Side-chain substitutions in a nanobody against a BON domain-containing protein

The starting design was a 118-residue nanobody (VHH) modelled against a BON domain-containing protein from Pseudomonadota, possibly a single domain of it. All structures and binding effects here were model predictions, and experiments might show something different.

Target sequence: MCRPSLGVVGLSNDITIKPRPNTSEIRDNILVALDRARFDPASITVTAQGGKVNLTGSVESWYEREEASAAAWAAPGTTSVNNKITVA

Starting nanobody: EVQLQESGGGLVQAGGSLRLSCAASGSISKFYPMGWYRQAPGKQREVVAVILSSGITAYVDSVKGRFTISRDNAKNTVYLQMNSLKPEDTAVYYCNVQVSPDYTSEEWGKGTLVTVSS

Modelled complex:
Amino acid sequence: MCRPSLGVVGLSNDITIKPRPNTSEIRDNILVALDRARFDPASITVTAQGGKVNLTGSVESWYEREEASAAAWAAPGTTSVNNKITVA
Amino acid sequence: EVQLQESGGGLVQAGGSLRLSCAASGSISKFYPMGWYRQAPGKQREVVAVILSSGITAYVDSVKGRFTISRDNAKNTVYLQMNSLKPEDTAVYYCNVQVSPDYTSEEWGKGTLVTVSS
Repeated sequence: MCRPSLGVVGLSNDITIKPRPNTSEIRDNILVALDRARFDPASITVTAQGGKVNLTGSVESWYEREEASAAAWAAPGTTSVNNKITVA
Repeated sequence: EVQLQESGGGLVQAGGSLRLSCAASGSISKFYPMGWYRQAPGKQREVVAVILSSGITAYVDSVKGRFTISRDNAKNTVYLQMNSLKPEDTAVYYCNVQVSPDYTSEEWGKGTLVTVSS
């Protein structure tokens, strides 16, 4: 049974961070994680450099904003997340 | 402006436990993610654990199952319970808060040294 407060399909509330030396795939991995969480890909822009992820865009709730952070942390290679997403 | 003060570091034998605390003061919000990072001598600072405002936690693989991050919003304090400590956990541990929506700053504590002897 999934609790509504978690909101993200396929993610646990206890994420394992897997830092990696090569971070060239991080943006793509985050986009996969966001798609798994059912985000509209046009609403969020992901940039990543050296494991440092920036999220920008707009969502409809603080819950969705937090789910985007969780998805970014779930992607292999992520070592920090700077969430600049606004809530409409 | 947020100020962070870590405590709880020290010298401990392998297999032992420590609890780190980080008290936050100033313009703090329960919506700001907080976390613990560490820097061993000669190494880059690495993420250890993060707690999101929703309560979702993230841990680096090497500490998962041994370390637990938690947050007391009433005291504006984040904790790191460190069990089954190993010599490779030896590092200066830093508390971090990401000040959102400011986005231009994260705030760091000055660090607390953890030494795990074999």

Residues are numbered sequentially along each chain, not by an antibody scheme. CDR2 supplied most of the starting interface. Binder T57, Y59 and framework D61 paired backbone to backbone with the target stretch from N13 to I17, while binder A58 rested against target I15 and I17. On the target's helical face, binder V47 and V50 met W73, binder L52 lay against S69 and A70, and binder S53 and S54 hydrogen-bonded to E66. From CDR3, Q98 bonded to the backbone of target V81, and Y103 touched target N83 and K84.

1. After A58N, predicted binding to the target was greatly reduced. The alanine's methyl group had sat against target I15 and I17, and the variant could not be placed reliably. Asparagine was probably too large and too polar for this hydrophobic spot. The starting design remained the running best.

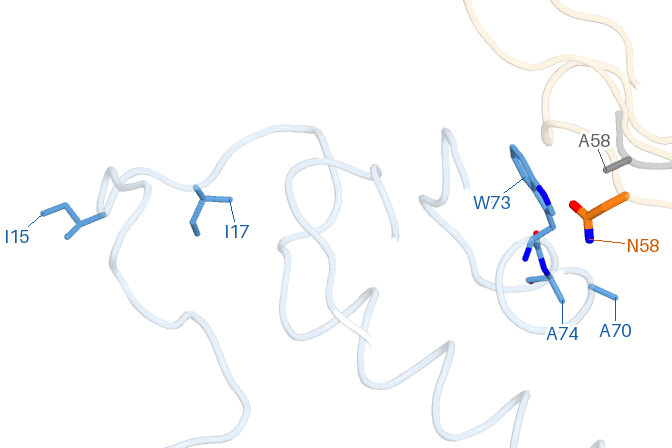
A58N beside target I15, I17 and W73, with the old side chain gray, the new one orange and target residues blue. Here and below, any dashes link polar atoms that lie close in one sampled model; a bond that most other predictions lack is treated as absent in the text.

2. S54L + T57I against the running best gave the predicted advantage to the variant. Binder L54 kept the backbone hydrogen bond to target E66 and added packing on target W62. Binder I57 lost threonine's hydrogen bonds to target N13 and D14, but leaned on D14 and stayed paired with I15. Nearby, binder G55 gained a backbone bond to E66, and binder L52 exchanged target A70 for E66 and W73. Covering a tryptophan with leucine plausibly helped, though neither substitution was tested alone. Both were carried forward.

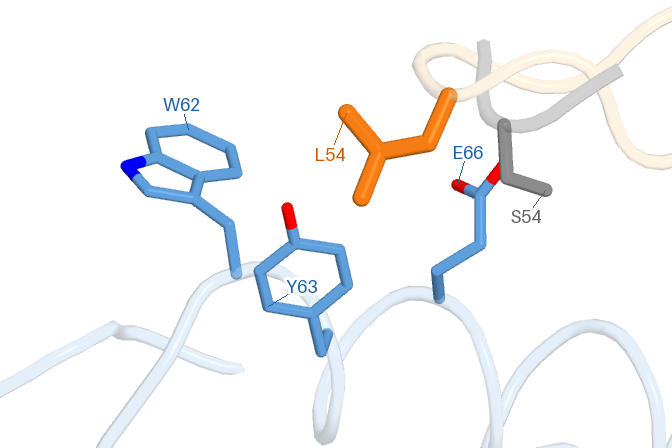
S54L with target W62, Y63 and E66.

3. Relative to the running best, I56R seemed to leave modelled complex formation unaffected. Binder I56 had touched target I15, E66 and A70. Arginine gave up A70 while adding a backbone hydrogen bond to E66 and a salt bridge to target E67. The cost of stripping water from the charges may have cancelled the gain. Isoleucine stayed.

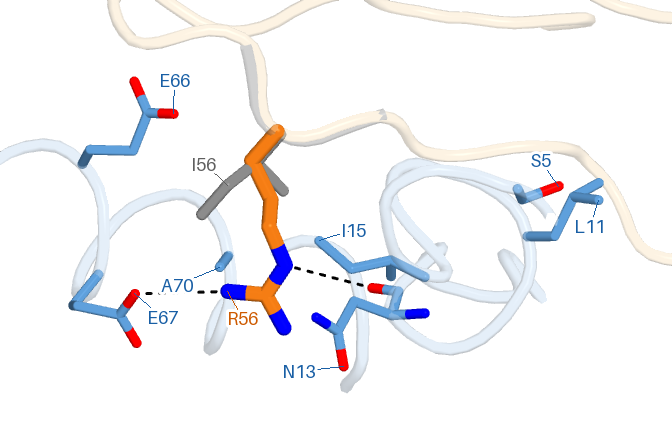
I56R among target I15, E66, E67 and A70.

4. Computed binding after L54S + A58N fell sharply. The reversion removed the leucine that lay against target W62, and asparagine again replaced the alanine facing target I15 and I17. No dependable binding arrangement emerged. A58N had been enough to cause a similar loss in step 1, making it the likely cause here. Neither was kept.

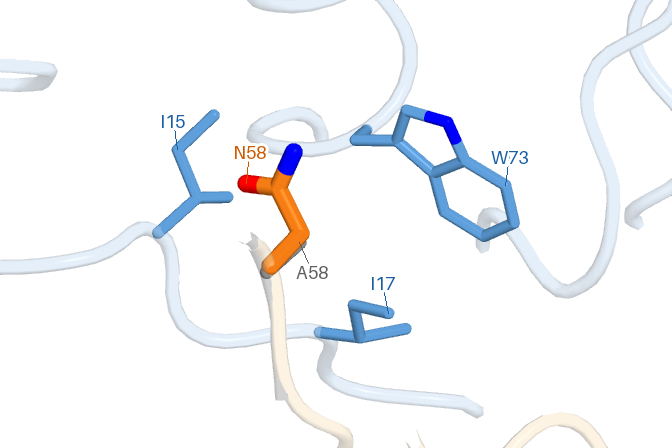
A58N overlaid on the earlier design's pose, near target I15, I17 and W73.

5. Y103I against the running best was a tie in predicted binding. By this stage binder Y103 had no persistent contact with the target, and isoleucine made none either, suggesting that the position contributed little. Tyrosine was retained.

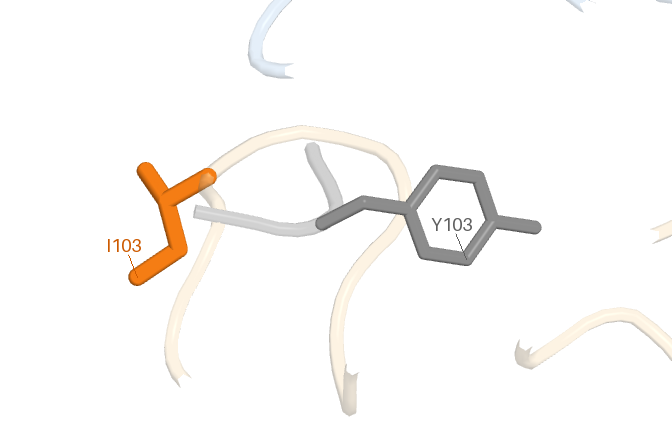
Y103I with the old binder overlaid on the new pose and no target residue near enough to draw.

6. Relative to the running best, L52P was predicted to strongly disfavor complex formation. Binder L52 had nestled against target E66, S69 and W73, whereas the variant's position on the target was uncertain. Proline has less reach and restricts the backbone, so it may have both removed packing and bent the loop around E66. Leucine stayed.

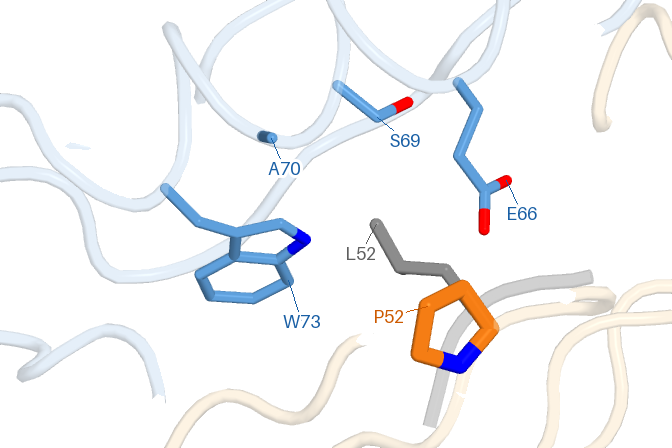
L52P overlaid on the earlier design's pose, with target E66, S69, A70 and W73.

7. After L54F + Y103F, expected binding dropped steeply, and the pair was discarded. Binder L54 had contacted target W62 and E66, but no trustworthy complex was obtained for the variant. Since position 103 had tolerated isoleucine, a rigid ring fitting poorly at 54 was the more plausible explanation, although this step could not separate the two.

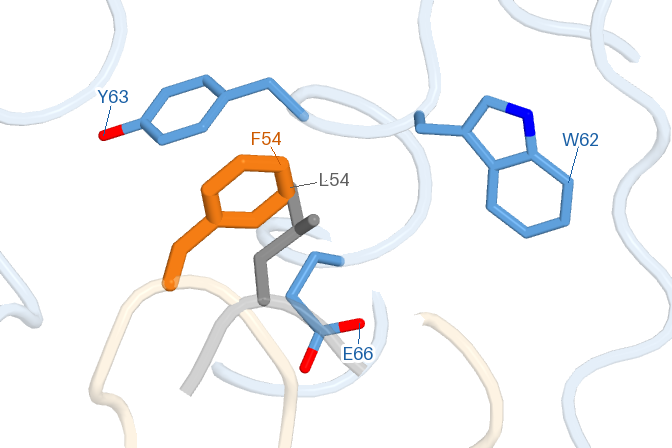
L54F next to target W62, Y63 and E66.

8. L52V against the running best left a large computed advantage with the running best. The valine variant found no well-defined place on the target. Valine is hydrophobic too, but shorter and branched next to the backbone, so it probably could not reproduce leucine's fit against target E66, S69 and W73. Even a conservative substitution can be costly where shape matters.

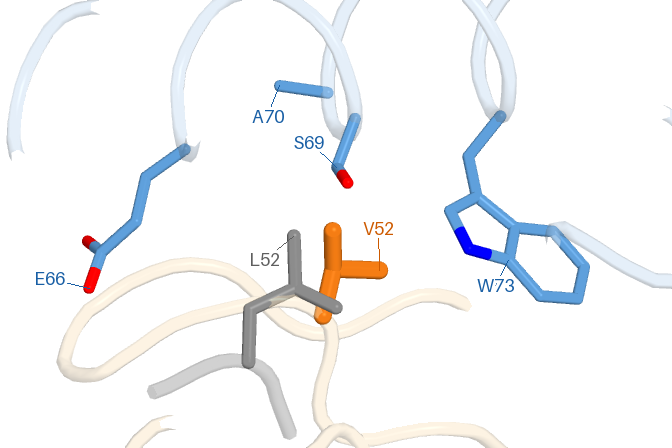
L52V facing target E66, S69, A70 and W73.

9. Relative to the running best, I57K appeared to make no real difference to predicted complex formation. Like isoleucine, lysine lay against target D14 and paired with the backbone of target I15, forming no salt bridge despite the neighboring acid. The position seemed to work mainly through its backbone. Isoleucine was kept.

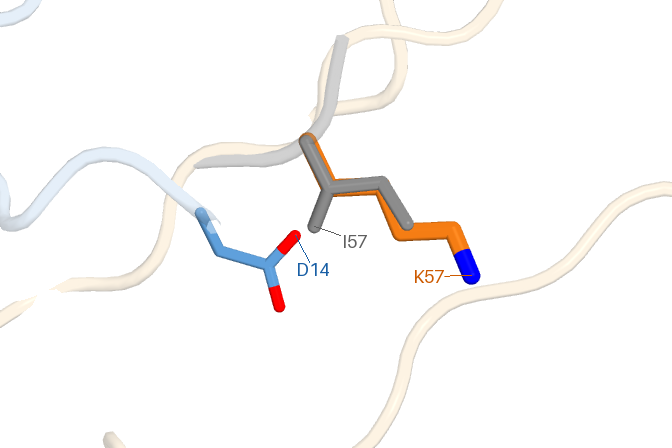
I57K alongside target D14.

10. Modelled binding after L54P + Y103L was much weaker, with no reliable placement. Binder L54 had packed against target W62 and made a backbone hydrogen bond to target E66, while binder Y103 had lacked a steady partner. Proline has no backbone NH to offer a carboxylate, which could explain the loss, though it was not tried alone. The running best stood.

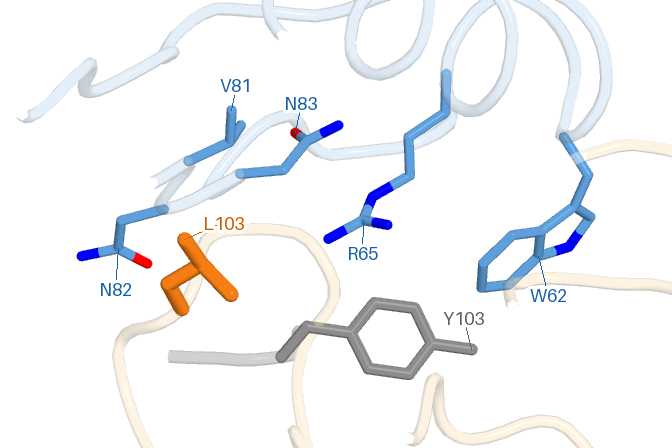
Y103L overlaid on the earlier design's pose, with target W62, R65 and V81 to N83.

11. S53G + S100M against the running best put the variant ahead in predicted binding. Binder G53 preserved the backbone hydrogen bond to target E66. Binder M100 just grazed target R65, where serine had made no lasting contact, and binder L52 lost touch with target W73. These small shifts did not clearly explain the gain. Glycine may have eased the loop's turn, or methionine may have added useful surface. Both entered the running best.

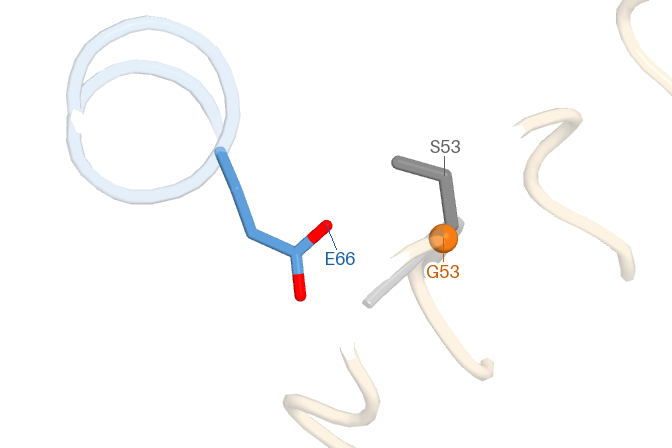
S53G beside target E66.

12. Relative to the running best, G55R + I56L was computed to heavily disfavor complex formation. Both original binder residues had made backbone hydrogen bonds to target E66, and I56 had also packed on target I15, E66 and A70. The variant's contacts could not be established. Arginine may have strained a turn suited to glycine, or leucine's different branching may have spoiled the packing. Both were dropped.

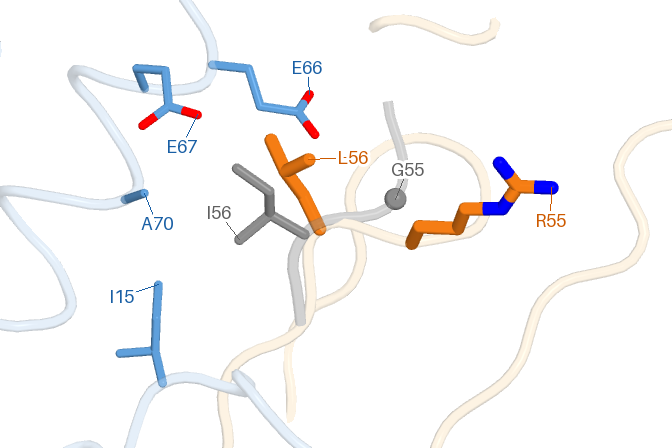
G55R + I56L overlaid on the earlier design's pose, near target I15, E66, E67 and A70.

13. After Y59T, predicted binding improved. Threonine kept the backbone pairing with target I15 and I17, although it and binder K64 no longer packed on target D14. In exchange, binder I57 gained a backbone bond to target N13, binder I56 touched N13, and binder V60 reached target I17. A small, strand-favoring side chain may have let the two chains pair more fully. This became the running best.

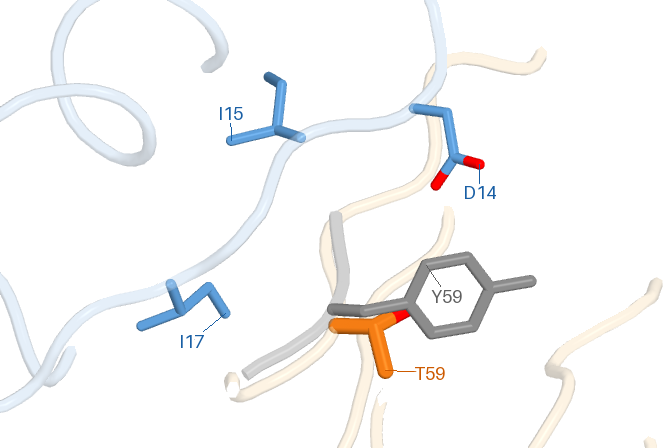
Y59T with target D14, I15 and I17.

14. P33L + M100H against the running best favored the running best by a wide predicted margin. Binder P33, in CDR1, had made no stable target contact, while binder M100 had rested on target R65. With no credible complex for the variant, the cause stayed open. Proline may have supported the binder's own shape, or histidine may have suited R65 less than flexible methionine did.

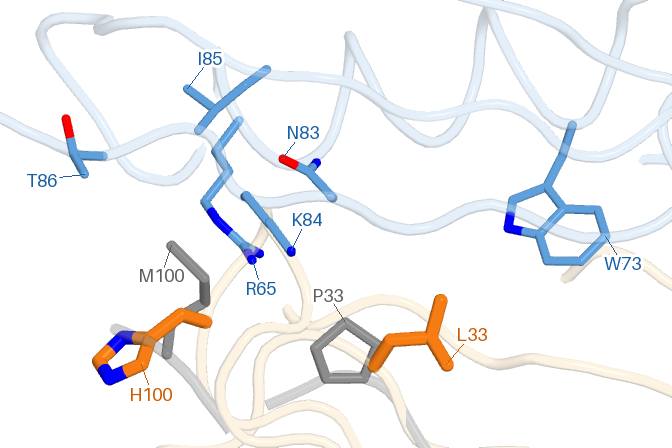
P33L + M100H overlaid on the earlier design's pose, with target R65, W73 and N83 to T86.

15. Relative to the running best, T59F + M100W seemed to disfavor modelled complex formation. Binder F59 maintained the backbone pairing, and binder W100 touched target W62 as well as R65. However, binder L52 and G55 lost their contacts with target E66, and binder I56 lost target N13. One or both bulky rings may have shifted CDR2, costing more than the new contact repaid. Neither was adopted.

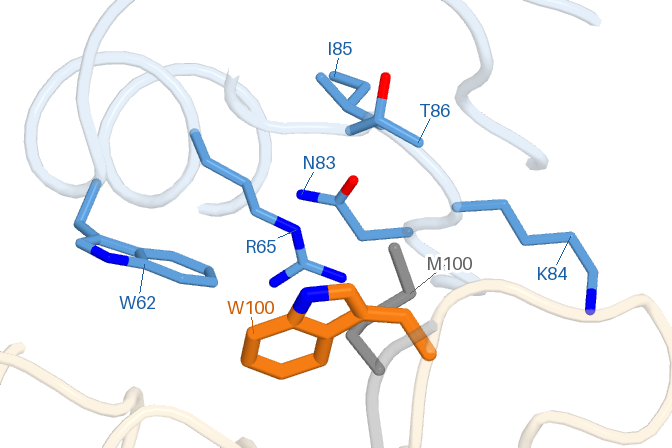
M100W near target W62, R65 and N83 to T86.

16. Expected binding after L52N + M100Y was far lower. Binder N52 hydrogen-bonded to target E66 but lost leucine's contact with target S69, while binder Y100 touched target R65 and N83. Meanwhile, binder G53, L54 and G55 all lost their backbone bonds to E66. Asparagine may have competed with its own loop for that carboxylate, though a role for tyrosine could not be excluded. The running best was unchanged.

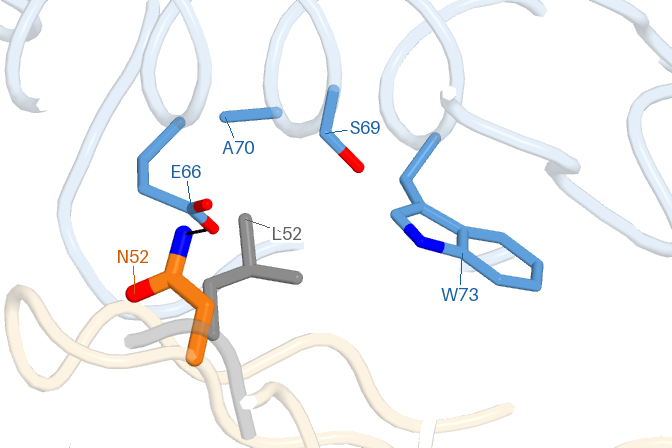
L52N against target E66, S69, A70 and W73.

17. V50L + T59Y against the running best gave the running best a large predicted advantage. Binder V50 had leaned on target W73 and binder T59 had paired with target I15 and I17, but the variant had no convincing fit. Restoring tyrosine undid step 13, yet earlier designs had formed modelled complexes with it, so crowding of W73 by the longer leucine probably contributed.

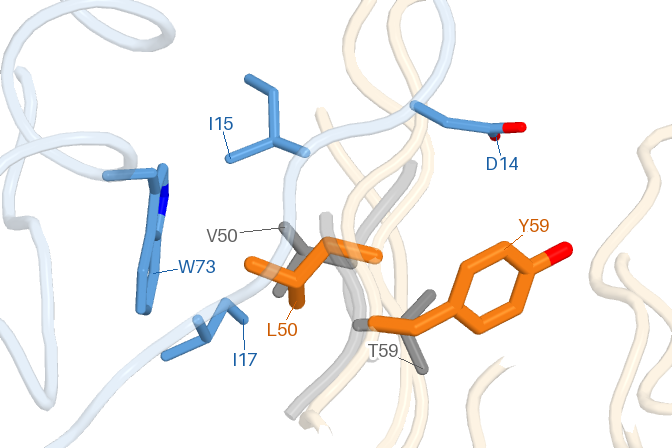
V50L + T59Y with target D14, I15, I17 and W73.

The best design overall came from step 13 and carried S53G + S54L + T57I + Y59T + S100M. Its predicted binding was far better than that of the starting design, with moderate confidence in the modelled interface.

Final nanobody: EVQLQESGGGLVQAGGSLRLSCAASGSISKFYPMGWYRQAPGKQREVVAVILGLGIIATVDSVKGRFTISRDNAKNTVYLQMNSLKPEDTAVYYCNVQVMPDYTSEEWGKGTLVTVSS

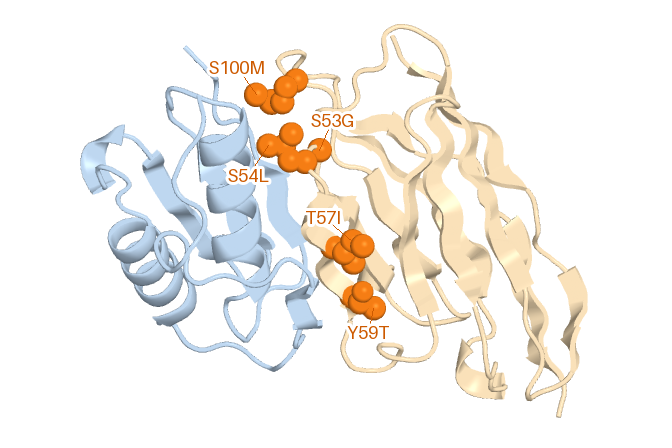
The final complex, with the target pale blue, the binder pale orange and side chains that differ from the start as orange spheres.

The predictions favored a binder whose CDR2 gripped two target features together: the backbone from N13 to I17, and E66 on the helix. Binder positions 57, 59 and 61 supplied the backbone pairing. Isoleucine and lysine served equally at 57, threonine did better than tyrosine at 59, and small, nonpolar alanine suited 58. Binder residues 53 to 56 held E66 through their backbones, with glycine at 53 and 55 in the best design.

Around those hydrogen bonds, the predictions favored closely fitted aliphatic side chains on the binder: valines at 47 and 50 against target W73, leucine at 52 on the helix, leucine at 54 against target W62, and isoleucine at 56, where arginine was also tolerated. In CDR3, the best design set methionine at 100 against target R65, while 103 seemed less important. The predictions argued most directly against asparagine at 58 and against shortening or constraining L52. Evidence from paired substitutions also cautioned against proline or phenylalanine at 54, extra bulk at 50 or 55, aromatic rings at 100, and new contacts gained at the expense of the backbone's hold on target E66.